# Reading an Antibody Interface on a DUF6292 Family Protein, One Substitution at a Time

The surface covered here is a mixed one. Strands present tryptophans, tyrosines and small nonpolar side chains, with glutamates and aspartates scattered among them, while loops and one helix form the edges. The target is a DUF6292 family protein from Streptomyces, and the binder is an antibody Fv made of a heavy chain (VH) and a light chain (VL).

Every structure and outcome below is computed from predicted interfaces; nothing has been measured.

Target sequence: MTELPHDAYMSLVRDELESVGVAPRQWWTEAGDVLEAVLEFARDSVSGDAWPQGVYLGWDQDRGWALYEPGGGGLADESPLGRTVGGYAHPREVALICAHQLRHGTEPEPGPVGALPPWDGGDAVFEAVTSWAAQL

Starting design: VH: QVQLQESGPGLVKPSETLSLTCSISGVNIFFHKLSWIRQSPGKGLEWIGYISSFGRINYNPSLKSRLTISVDTSKNQFSLKITSVTAADTAVYYCASRLMSSSEYSEYWGQGTPVTVSS VL: EIVLTQSPATLSVSPGGRASLSCRASQSVKDFLSWYQQKPGQAPRLVIYGASNRATDISPRFSGSRSGTDFNLTISRMQSGDFAVYFCQQSLRTPYTFGQGTKLEIK

The predicted pose of the binder on its target:
Amino acid sequence: MTELPHDAYMSLVRDELESVGVAPRQWWTEAGDVLEAVLEFARDSVSGDAWPQGVYLGWDQDRGWALYEPGGGGLADESPLGRTVGGYAHPREVALICAHQLRHGTEPEPGPVGALPPWDGGDAVFEAVTSWAAQL
Amino acid sequence: QVQLQESGPGLVKPSETLSLTCSISGVNIFFHKLSWIRQSPGKGLEWIGYISSFGRINYNPSLKSRLTISVDTSKNQFSLKITSVTAADTAVYYCASRLMSSSEYSEYWGQGTPVTVSS
Amino acid sequence: EIVLTQSPATLSVSPGGRASLSCRASQSVKDFLSWYQQKPGQAPRLVIYGASNRATDISPRFSGSRSGTDFNLTISRMQSGDFAVYFCQQSLRTPYTFGQGTKLEIK
């Protein structure tokens, strides 16, 4: 099966989510007009007060990271992941901010992320994604 | 057990709007890529468009200006509208659902609903 | 738009025989190629995805393969339920496109 250019990055984020206690129940990557990924959490990992309809961590190559709450009669409602999380942010930064927001919602804002282990793969993922997207 | 069923009028007059609904049972459609496909003797199988679980919509460019795809997650339904129809829109219309999961690759189709565009 | 050309248009095979169907893409679709089976009056049914992976509940008698932009579906030990029309589909780039079909009929 063909590996997508964001698969390795999504696997790192999934592993970091597990390490901070919010392992996804399922996750997947997809190609289409844009590259996408979804990470689904067990309901007991998510605050029902903050997210009454549940919530999912999503990524696509255009929008980057966001949280999505399924709507009652329409499309999912999008909430930003933190204020400064880039689309190729350090996987542990993504996981820590996500874990905070699963528990508390978008307010209060998470505090600053502390020191992170070395990881400099963001540029490589960006190059792989943009090179794949340039193919016709 | 997953089942998809198309519904809507089988006959539509030219210049009017074709409206179809796909009802899905057995799963929550939020995690599915939801597609409309049609089949006619002249054009064979033609992909119309899809909506992703997060609401990203992609339309076939040849039809895009006349298409609307929408979802109602509370009813586990998604819909297709094609405006200003002509005889070229006569086809059997299918809805399909692909489960988006790292542990399974499953795809389900409705039985299809014939639509004729005729005066 | 990526064009998928299937050959032959019709293939006659005796029951118990072996069928090989071809799909050629006009440009690279990598492994994003699916095969569908359609019987009269029915919707298409997914048989192969990702060029070579069998869909759920598909007999190991079905196999798919890729060489560059050329894809094959092979059905061994043909049974009565295997005689149908087969379509390939690419899902690398929108608009997603289908081949025109190969009718697999009893010889």

Residues are numbered sequentially along each chain as shown, not by an antibody scheme. In the starting model, VH covers most of the strands. Phe54 in CDR-H2 sits among target Val38, Tyr56, Gly58 and Tyr68, while Phe30 and Phe31 in CDR-H1 rest on Tyr56 and its neighbors. VL reaches the edges: its Phe32 meets target Leu4 and Ala31, and its Leu92 meets Trp132. Each step changes the incumbent, the best design so far, and asks how the prediction responds.

## CDR-H2, CDR-H3 and the light-chain edge

Q: Step 1 makes the substitutions VH Ser53→Leu/Ser101→Thr/Ser102→Asn, one in CDR-H2 and two in CDR-H3. How does the trio compare with the starting design?

A: It is predicted to bind better, and becomes the incumbent. The three serines make only slight contact with the target. Leu53 packs against target Val38, Thr101 against Gln26, and Asn102 against Trp27, where its side chain also hydrogen-bonds to the backbone. Larger side chains probably use this surface more fully, though the step cannot say which of the three matters most.

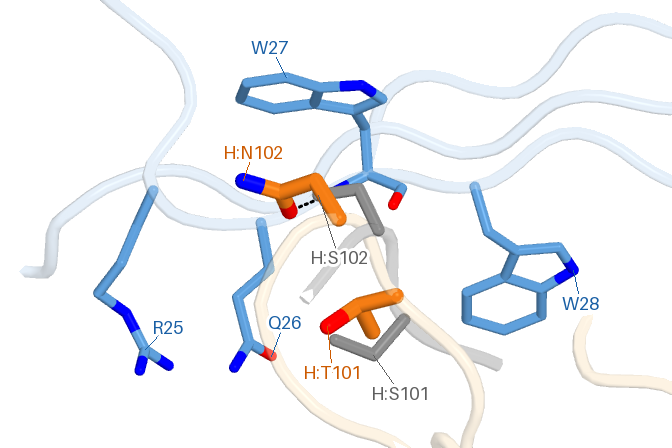
VH Ser102→Asn and Ser101→Thr near target Arg25, Gln26, Trp27 and Trp28, with the old side chains in gray, the new ones in orange and the target's residues in blue. In every panel, a dashed line is a polar contact in that particular model; the text follows the consensus of the predictions, so the two can differ.

Q: Step 2 pairs VH Tyr50→Phe in CDR-H2 with VL Phe32→Leu in CDR-L1. What does the exchange of ring sizes and polarity do?

A: The pair is predicted to be neutral, so the incumbent stays. Tyr50 only grazes target Gly32, whereas Phe50 packs on Glu30 and Gly32. On the light chain, Phe32 lies against Thr2 and Leu4, and the smaller Leu32 keeps only Thr2. A gain on one side may be offsetting a loss on the other.

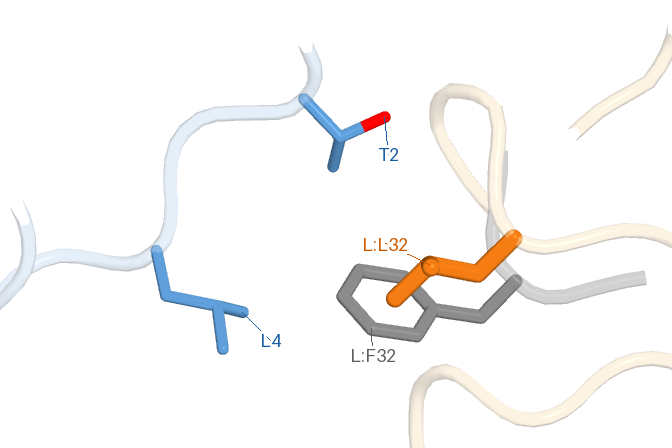
VL Phe32→Leu beside target Thr2 and Leu4.

Q: Step 3 is a single substitution, VH Asn58→Lys, at the far end of CDR-H2 near target Asp33. What does a positive charge do here?

A: The calculation favors it, and Lys58 joins the incumbent. Asn58 has only a light touch on Asp33; Lys58 forms a salt bridge with it. Opposite charges are the likely reason, and the prediction improves even though VH Leu53 gives up its packing on Val38.

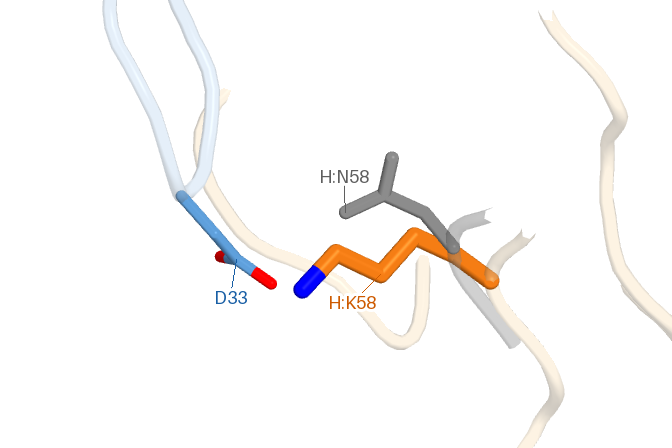
VH Asn58→Lys facing target Asp33.

## The middle of CDR-H2, near Glu36 and Tyr68

Q: Step 4 tests VH Ser52→Ile, close to target Glu36 and Leu75. Does a bulkier, nonpolar side chain suit this spot?

A: It is predicted to bind more weakly, and Ser52 remains. The listed contacts hardly explain this, since both side chains only skim Glu36 and Leu75. One possibility is that isoleucine offers the charged Glu36 no polar partner.

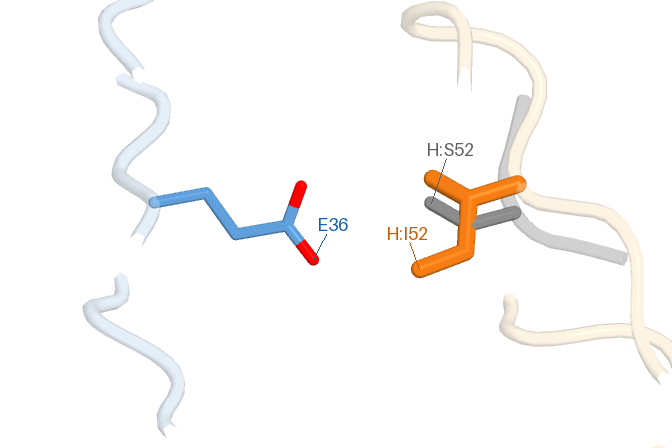
VH Ser52→Ile near target Glu36.

Q: Step 5 combines VH Phe30→Leu/Ser52→Lys/Phe54→Leu, trading two aromatic rings for smaller side chains and adding a charge. Where does the balance fall?

A: Close to even: the calculation sees no real change, and the incumbent is kept. Lys52 gains salt bridges with target Glu30 and Glu36. Leu54, however, packs only on Tyr56, where Phe54 also covers Val38 and Tyr68 and makes a backbone hydrogen bond to Arg63. Leu30 keeps Tyr56 and Pro70 but loses Ala76. New charge pairing may be paying for lost packing.

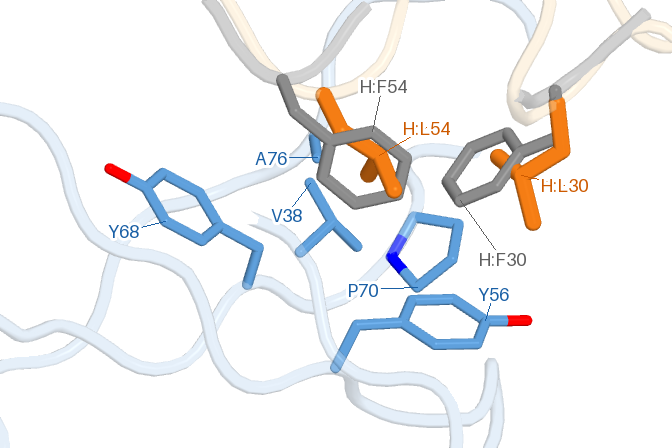
VH Phe54→Leu and Phe30→Leu among target Val38, Tyr56, Tyr68, Pro70 and Ala76.

Q: Step 6 changes the same loop again, with VH Ser52→Asp/Phe54→Asn/Lys58→Tyr. How does the interface respond to this mix of charge, polarity and ring?

A: A large predicted loss follows, and none of the three is carried forward. Asp52 lies near Glu36, which has the same charge. Asn54 retains only Tyr68 from the contacts of Phe54, and Tyr58 packs on Asp33 without the salt bridge of Lys58. Charge repulsion and lost packing both plausibly contribute, but their shares cannot be separated.

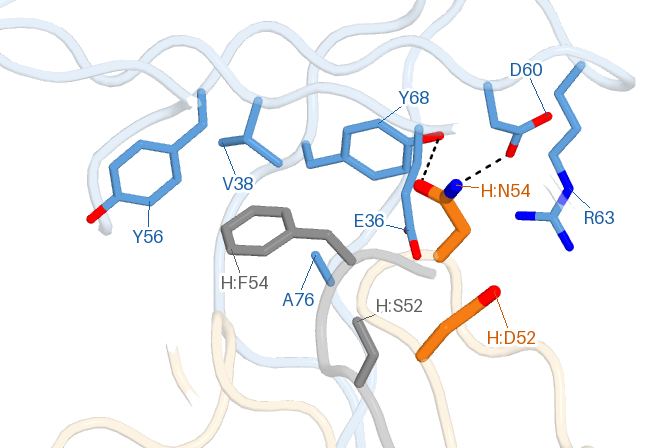
VH Phe54→Asn and Ser52→Asp near target Glu36, Val38, Tyr56, Asp60, Arg63, Tyr68 and Ala76.

## The flanks and the Trp27 strand

Q: Step 7 joins VH Arg56→Asp in CDR-H2 with VL Leu92→Tyr in CDR-L3, two positions on separate flanks. What becomes of the prediction?

A: The pair is strongly disfavored by the calculation, so the incumbent holds. Before the change, Arg56 packs on target Val34 and forms a salt bridge with Asp62, while Leu92 packs on Trp132 and Leu136. The model places neither new side chain reliably, so their contacts cannot be described. Swapping a positive for a negative charge beside an aspartate is a likely problem; the part played by Tyr92 is unclear.

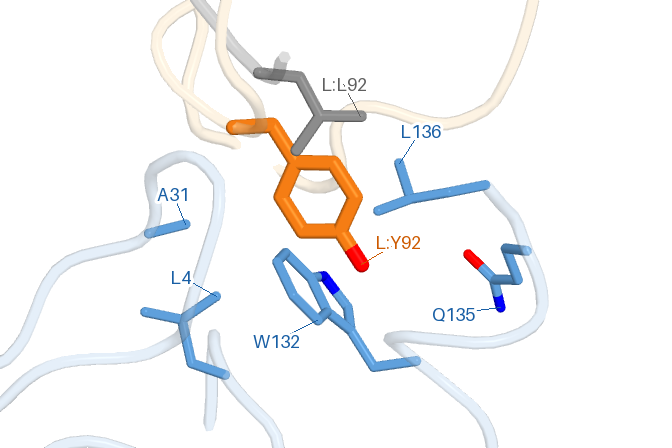
VL Leu92→Tyr near target Leu4, Ala31, Trp132, Gln135 and Leu136.

Q: Step 8 applies VH Phe31→Tyr in CDR-H1 and VL Gln27→Leu in CDR-L1. Does an added hydroxyl on the heavy chain help?

A: The pair is predicted to bind worse, and both original residues stay. Tyr31 keeps the packing of Phe31 on target Trp28, Glu40 and Tyr56, loses Val38, and gains hydrogen bonds to Glu40 and Tyr56. VL residue 27 has no steady target contact in either form. The contacts do not account for the result.

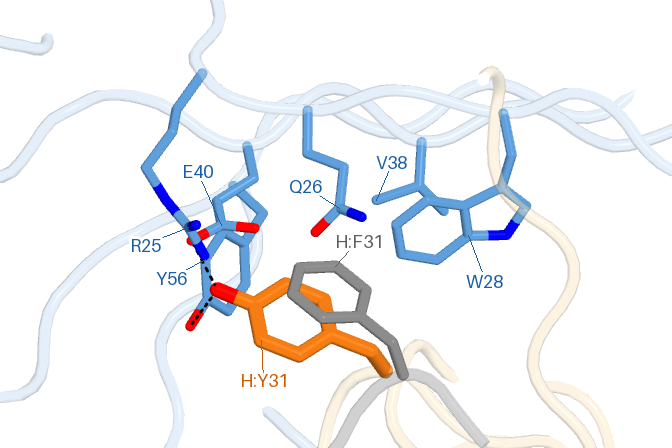
VH Phe31→Tyr among target Arg25, Gln26, Trp28, Val38, Glu40 and Tyr56.

Q: Step 9 makes one substitution in CDR-H3, VH Asn102→Phe, against target Trp27. Ring on ring, or the smaller polar side chain?

A: The ring is disfavored, and Asn102 is retained. Phe102 still packs on Trp27, but the backbone-to-backbone hydrogen bond there disappears, as does the one from the asparagine side chain to the Trp27 backbone. Phenylalanine's side chain cannot form such a bond, which probably explains part of the loss.

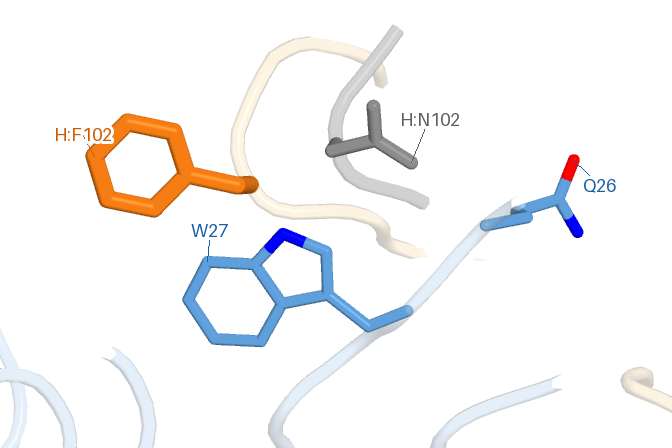
VH Asn102→Phe beside target Gln26 and Trp27.

## CDR-H1 and the base of CDR-H3

Q: Step 10 substitutes VH Phe31→Lys/Ser52→Asn, placing polar groups near target Glu40 and Glu36. What is the effect?

A: The pair is predicted to be beneficial and becomes part of the incumbent. Phe31 packs on Trp28, Val38, Glu40 and Tyr56; Lys31 keeps Trp28, forms a salt bridge with Glu40 and hydrogen-bonds to Gln26, despite lying near the like-charged Arg25. Asn52 gains a hydrogen bond to Glu36, which Ser52 barely meets. Better-matched partners for two glutamates are a reasonable explanation, with credit shared between the substitutions.

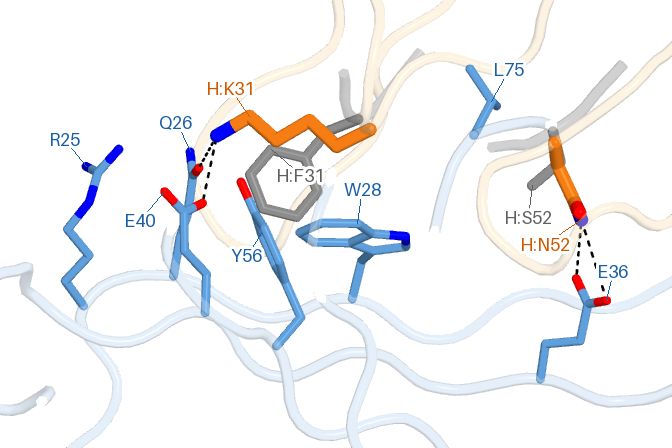
VH Phe31→Lys and Ser52→Asn near target Arg25, Gln26, Trp28, Glu36, Glu40, Tyr56 and Leu75.

Q: Step 11 trims the base of CDR-H3 with VH Arg98→Gly. Does this long, charged side chain matter?

A: Apparently so: the design is predicted to bind more weakly without it, and Arg98 stays. Yet neither Arg98 nor Gly98 shows a steady target contact in this comparison. The losses lie further along the loop, where Thr101 and Ser103 give up hydrogen bonds to target Gln26 and Thr101 no longer packs on Trp28. The effect may therefore be indirect.

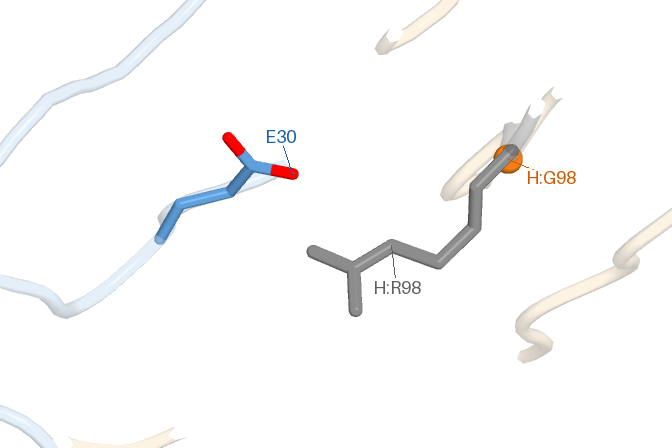
VH Arg98→Gly near target Glu30.

Q: Step 12 replaces a large ring in CDR-H1 with a small side chain, VH Phe30→Val. Is the lost area missed?

A: Not by this calculation, which favors valine and makes it part of the incumbent. Phe30 packs on target Tyr56, Pro70, Leu75 and Ala76, while Val30 keeps only Pro70. Meanwhile VH Lys31 gains packing on Tyr56, and Leu53 gains Tyr56 and Tyr68. The smaller side chain may leave room for its neighbors.

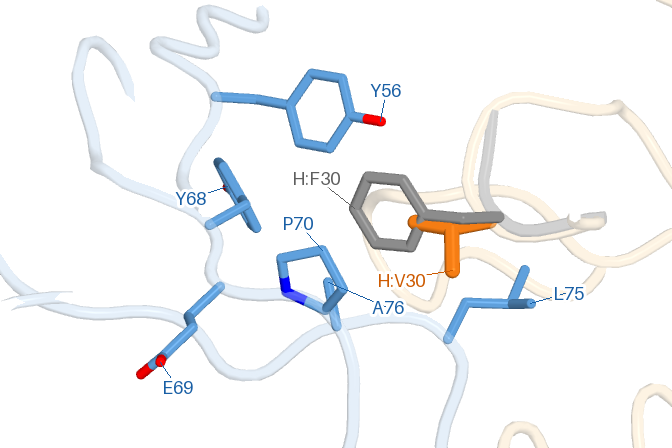
VH Phe30→Val near target Tyr56, Tyr68, Glu69, Pro70, Leu75 and Ala76.

## CDR-H2 against the tyrosines

Q: Step 13 places a negative charge in CDR-H2 with VH Leu53→Glu. How does the target surface receive it?

A: Poorly, with a large predicted loss; Leu53 stays. The leucine packs on target Tyr56 and Tyr68. Glu53 instead packs on Val38 and makes a backbone hydrogen bond to Tyr56, but sits near Glu30 and Glu36. Repulsion between like charges is the likely cause.

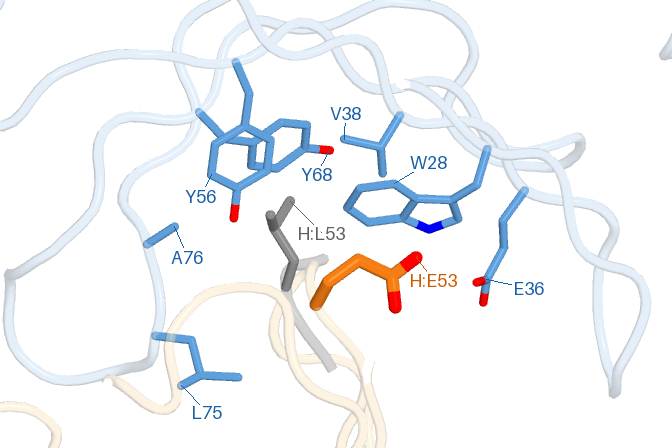
VH Leu53→Glu among target Trp28, Glu36, Val38, Tyr56, Tyr68, Leu75 and Ala76.

Q: Step 14 adds just a hydroxyl at the next position, VH Phe54→Tyr. Can the site take it?

A: The substitution is predicted to be deleterious, and the incumbent keeps Phe54. That ring packs on target Glu36, Val38, Gly58, Trp59 and Tyr68. Tyr54 retains Val38 and Tyr68 and picks up Trp28 and Tyr56, but loses the other three; the backbone hydrogen bond to Arg63 survives. The added polar group probably fits less well in this largely nonpolar setting.

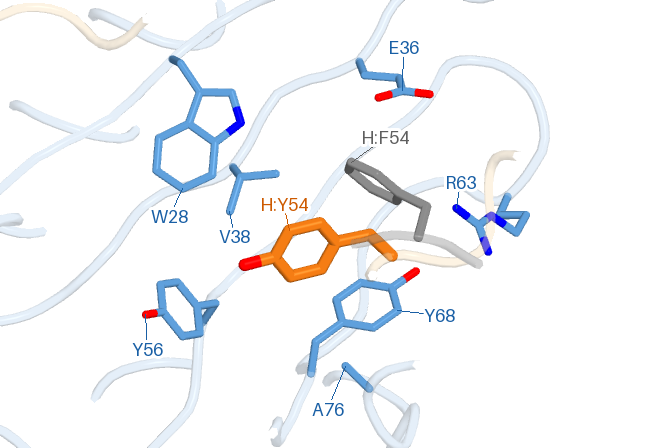
VH Phe54→Tyr near target Trp28, Glu36, Val38, Tyr56, Arg63, Tyr68 and Ala76.

## Heavy and light chains together

Q: Step 15 alters a lysine on each chain, VH Lys31→His and VL Lys30→Glu. What do these charges contribute?

A: Much, it seems: the pair is predicted to bind far worse, and both lysines remain. His31 still packs on target Trp28, Glu40 and Tyr56, but loses the salt bridge with Glu40 and the hydrogen bond to Gln26. VL Glu30 keeps Thr2 and loses Trp132. Weaker charge pairing at VH 31 is a plausible factor, though the two changes are not separated.

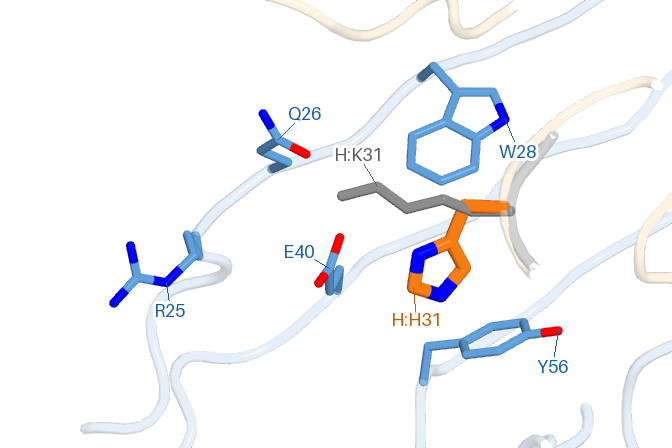
VH Lys31→His among target Arg25, Gln26, Trp28, Glu40 and Tyr56.

Q: Step 16 spans both chains with VH Leu34→Arg/Asn52→Gly and VL Asp31→Trp. What happens when all three change at once?

A: The trio is heavily disfavored by the calculation, leaving the incumbent in place. Leu34 packs on target Leu75, but Arg34 finds no steady contact. Gly52 has no side chain to replace Asn52's hydrogen bond to Glu36. VL Trp31 packs on Thr2 and Trp132 but gives up Asp31's hydrogen bonds with Thr2. Lost polar pairing likely contributes, in unknown proportion.

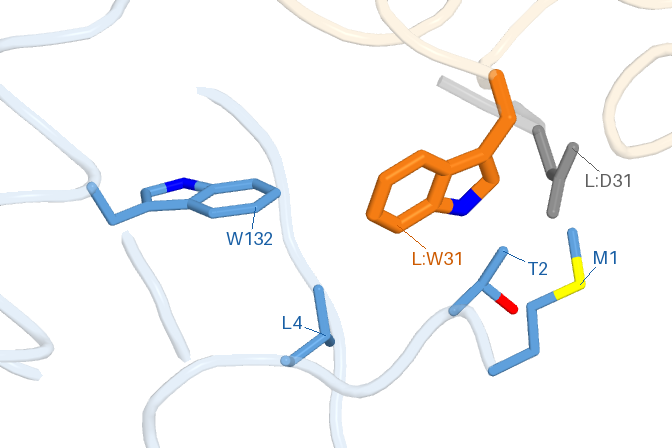
VL Asp31→Trp near target Met1, Thr2, Leu4 and Trp132.

Q: Step 17 brings in three aromatic side chains, VH Phe54→Trp/Arg56→Tyr and VL Leu92→Phe. Does more ring surface pay off?

A: The prediction is far worse, and the incumbent is unchanged. Trp54 packs on target Glu36, Ala37, Val38, Trp59 and Tyr68, but loses Gly58 and the backbone hydrogen bond to Arg63. Tyr56 hydrogen-bonds to Asp60 and Arg63, yet Arg56's salt bridges with Glu36 and Asp60 are gone. VL Phe92 keeps Trp132 and loses Leu136. Loss of the arginine's charge is one likely contributor.

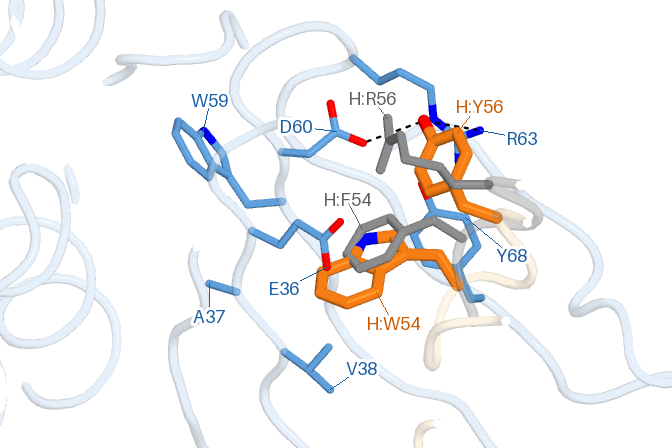
VH Phe54→Trp and Arg56→Tyr near target Glu36, Ala37, Val38, Trp59, Asp60, Arg63 and Tyr68.

## The design that remains

The overall best is the incumbent set at step 12. It carries VH Phe30→Val, Phe31→Lys, Ser52→Asn, Ser53→Leu, Asn58→Lys, Ser101→Thr and Ser102→Asn, with VL unchanged, and is predicted to bind far better than the starting design.

Final design: VH: QVQLQESGPGLVKPSETLSLTCSISGVNIVKHKLSWIRQSPGKGLEWIGYINLFGRIKYNPSLKSRLTISVDTSKNQFSLKITSVTAADTAVYYCASRLMTNSEYSEYWGQGTPVTVSS VL: EIVLTQSPATLSVSPGGRASLSCRASQSVKDFLSWYQQKPGQAPRLVIYGASNRATDISPRFSGSRSGTDFNLTISRMQSGDFAVYFCQQSLRTPYTFGQGTKLEIK

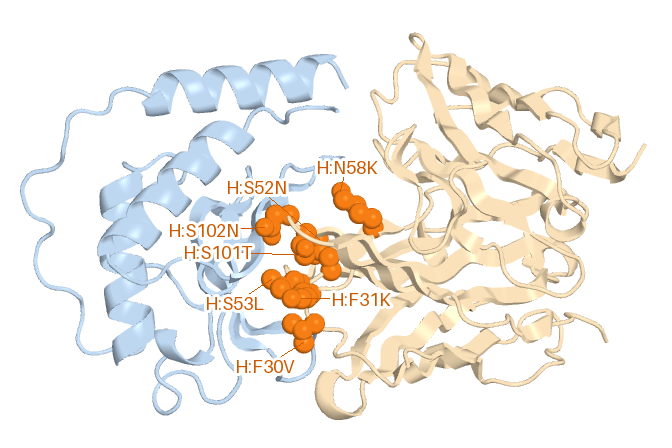
The whole final complex, with the target in pale blue, the binder in pale orange, and the side chains that differ from the start as orange spheres.

## What this target wants from a binder

The predictions favor a heavy chain that matches the target's acidic residues with positive or polar side chains while keeping nonpolar ones over its tyrosines. The clearest charge lesson is VH Lys58 opposite target Asp33, since that substitution was tested alone. Lys31 near Glu40, Asn52 near Glu36 and Arg56 near Glu36 and Asp60 fit the same pattern, but their evidence comes from combined changes.

In CDR-H2, Phe54 is the best choice seen: tyrosine alone is worse, and no group replacing it with leucine, asparagine or tryptophan improves the prediction. Leucine suits position 53, where glutamate is strongly disfavored. At position 30, compact valine is preferred to phenylalanine. In CDR-H3, Asn102 does better than phenylalanine against Trp27, and Arg98 is worth keeping even though its role is less clear.

On VL, Lys30, Asp31 and Leu92 are sensible to keep, but they were changed only within unsuccessful groups, so their individual importance is unsettled. Above all, the predictions advise against negative charge near Glu30 and Glu36, and against assuming that a larger ring or an extra hydrogen bond must help.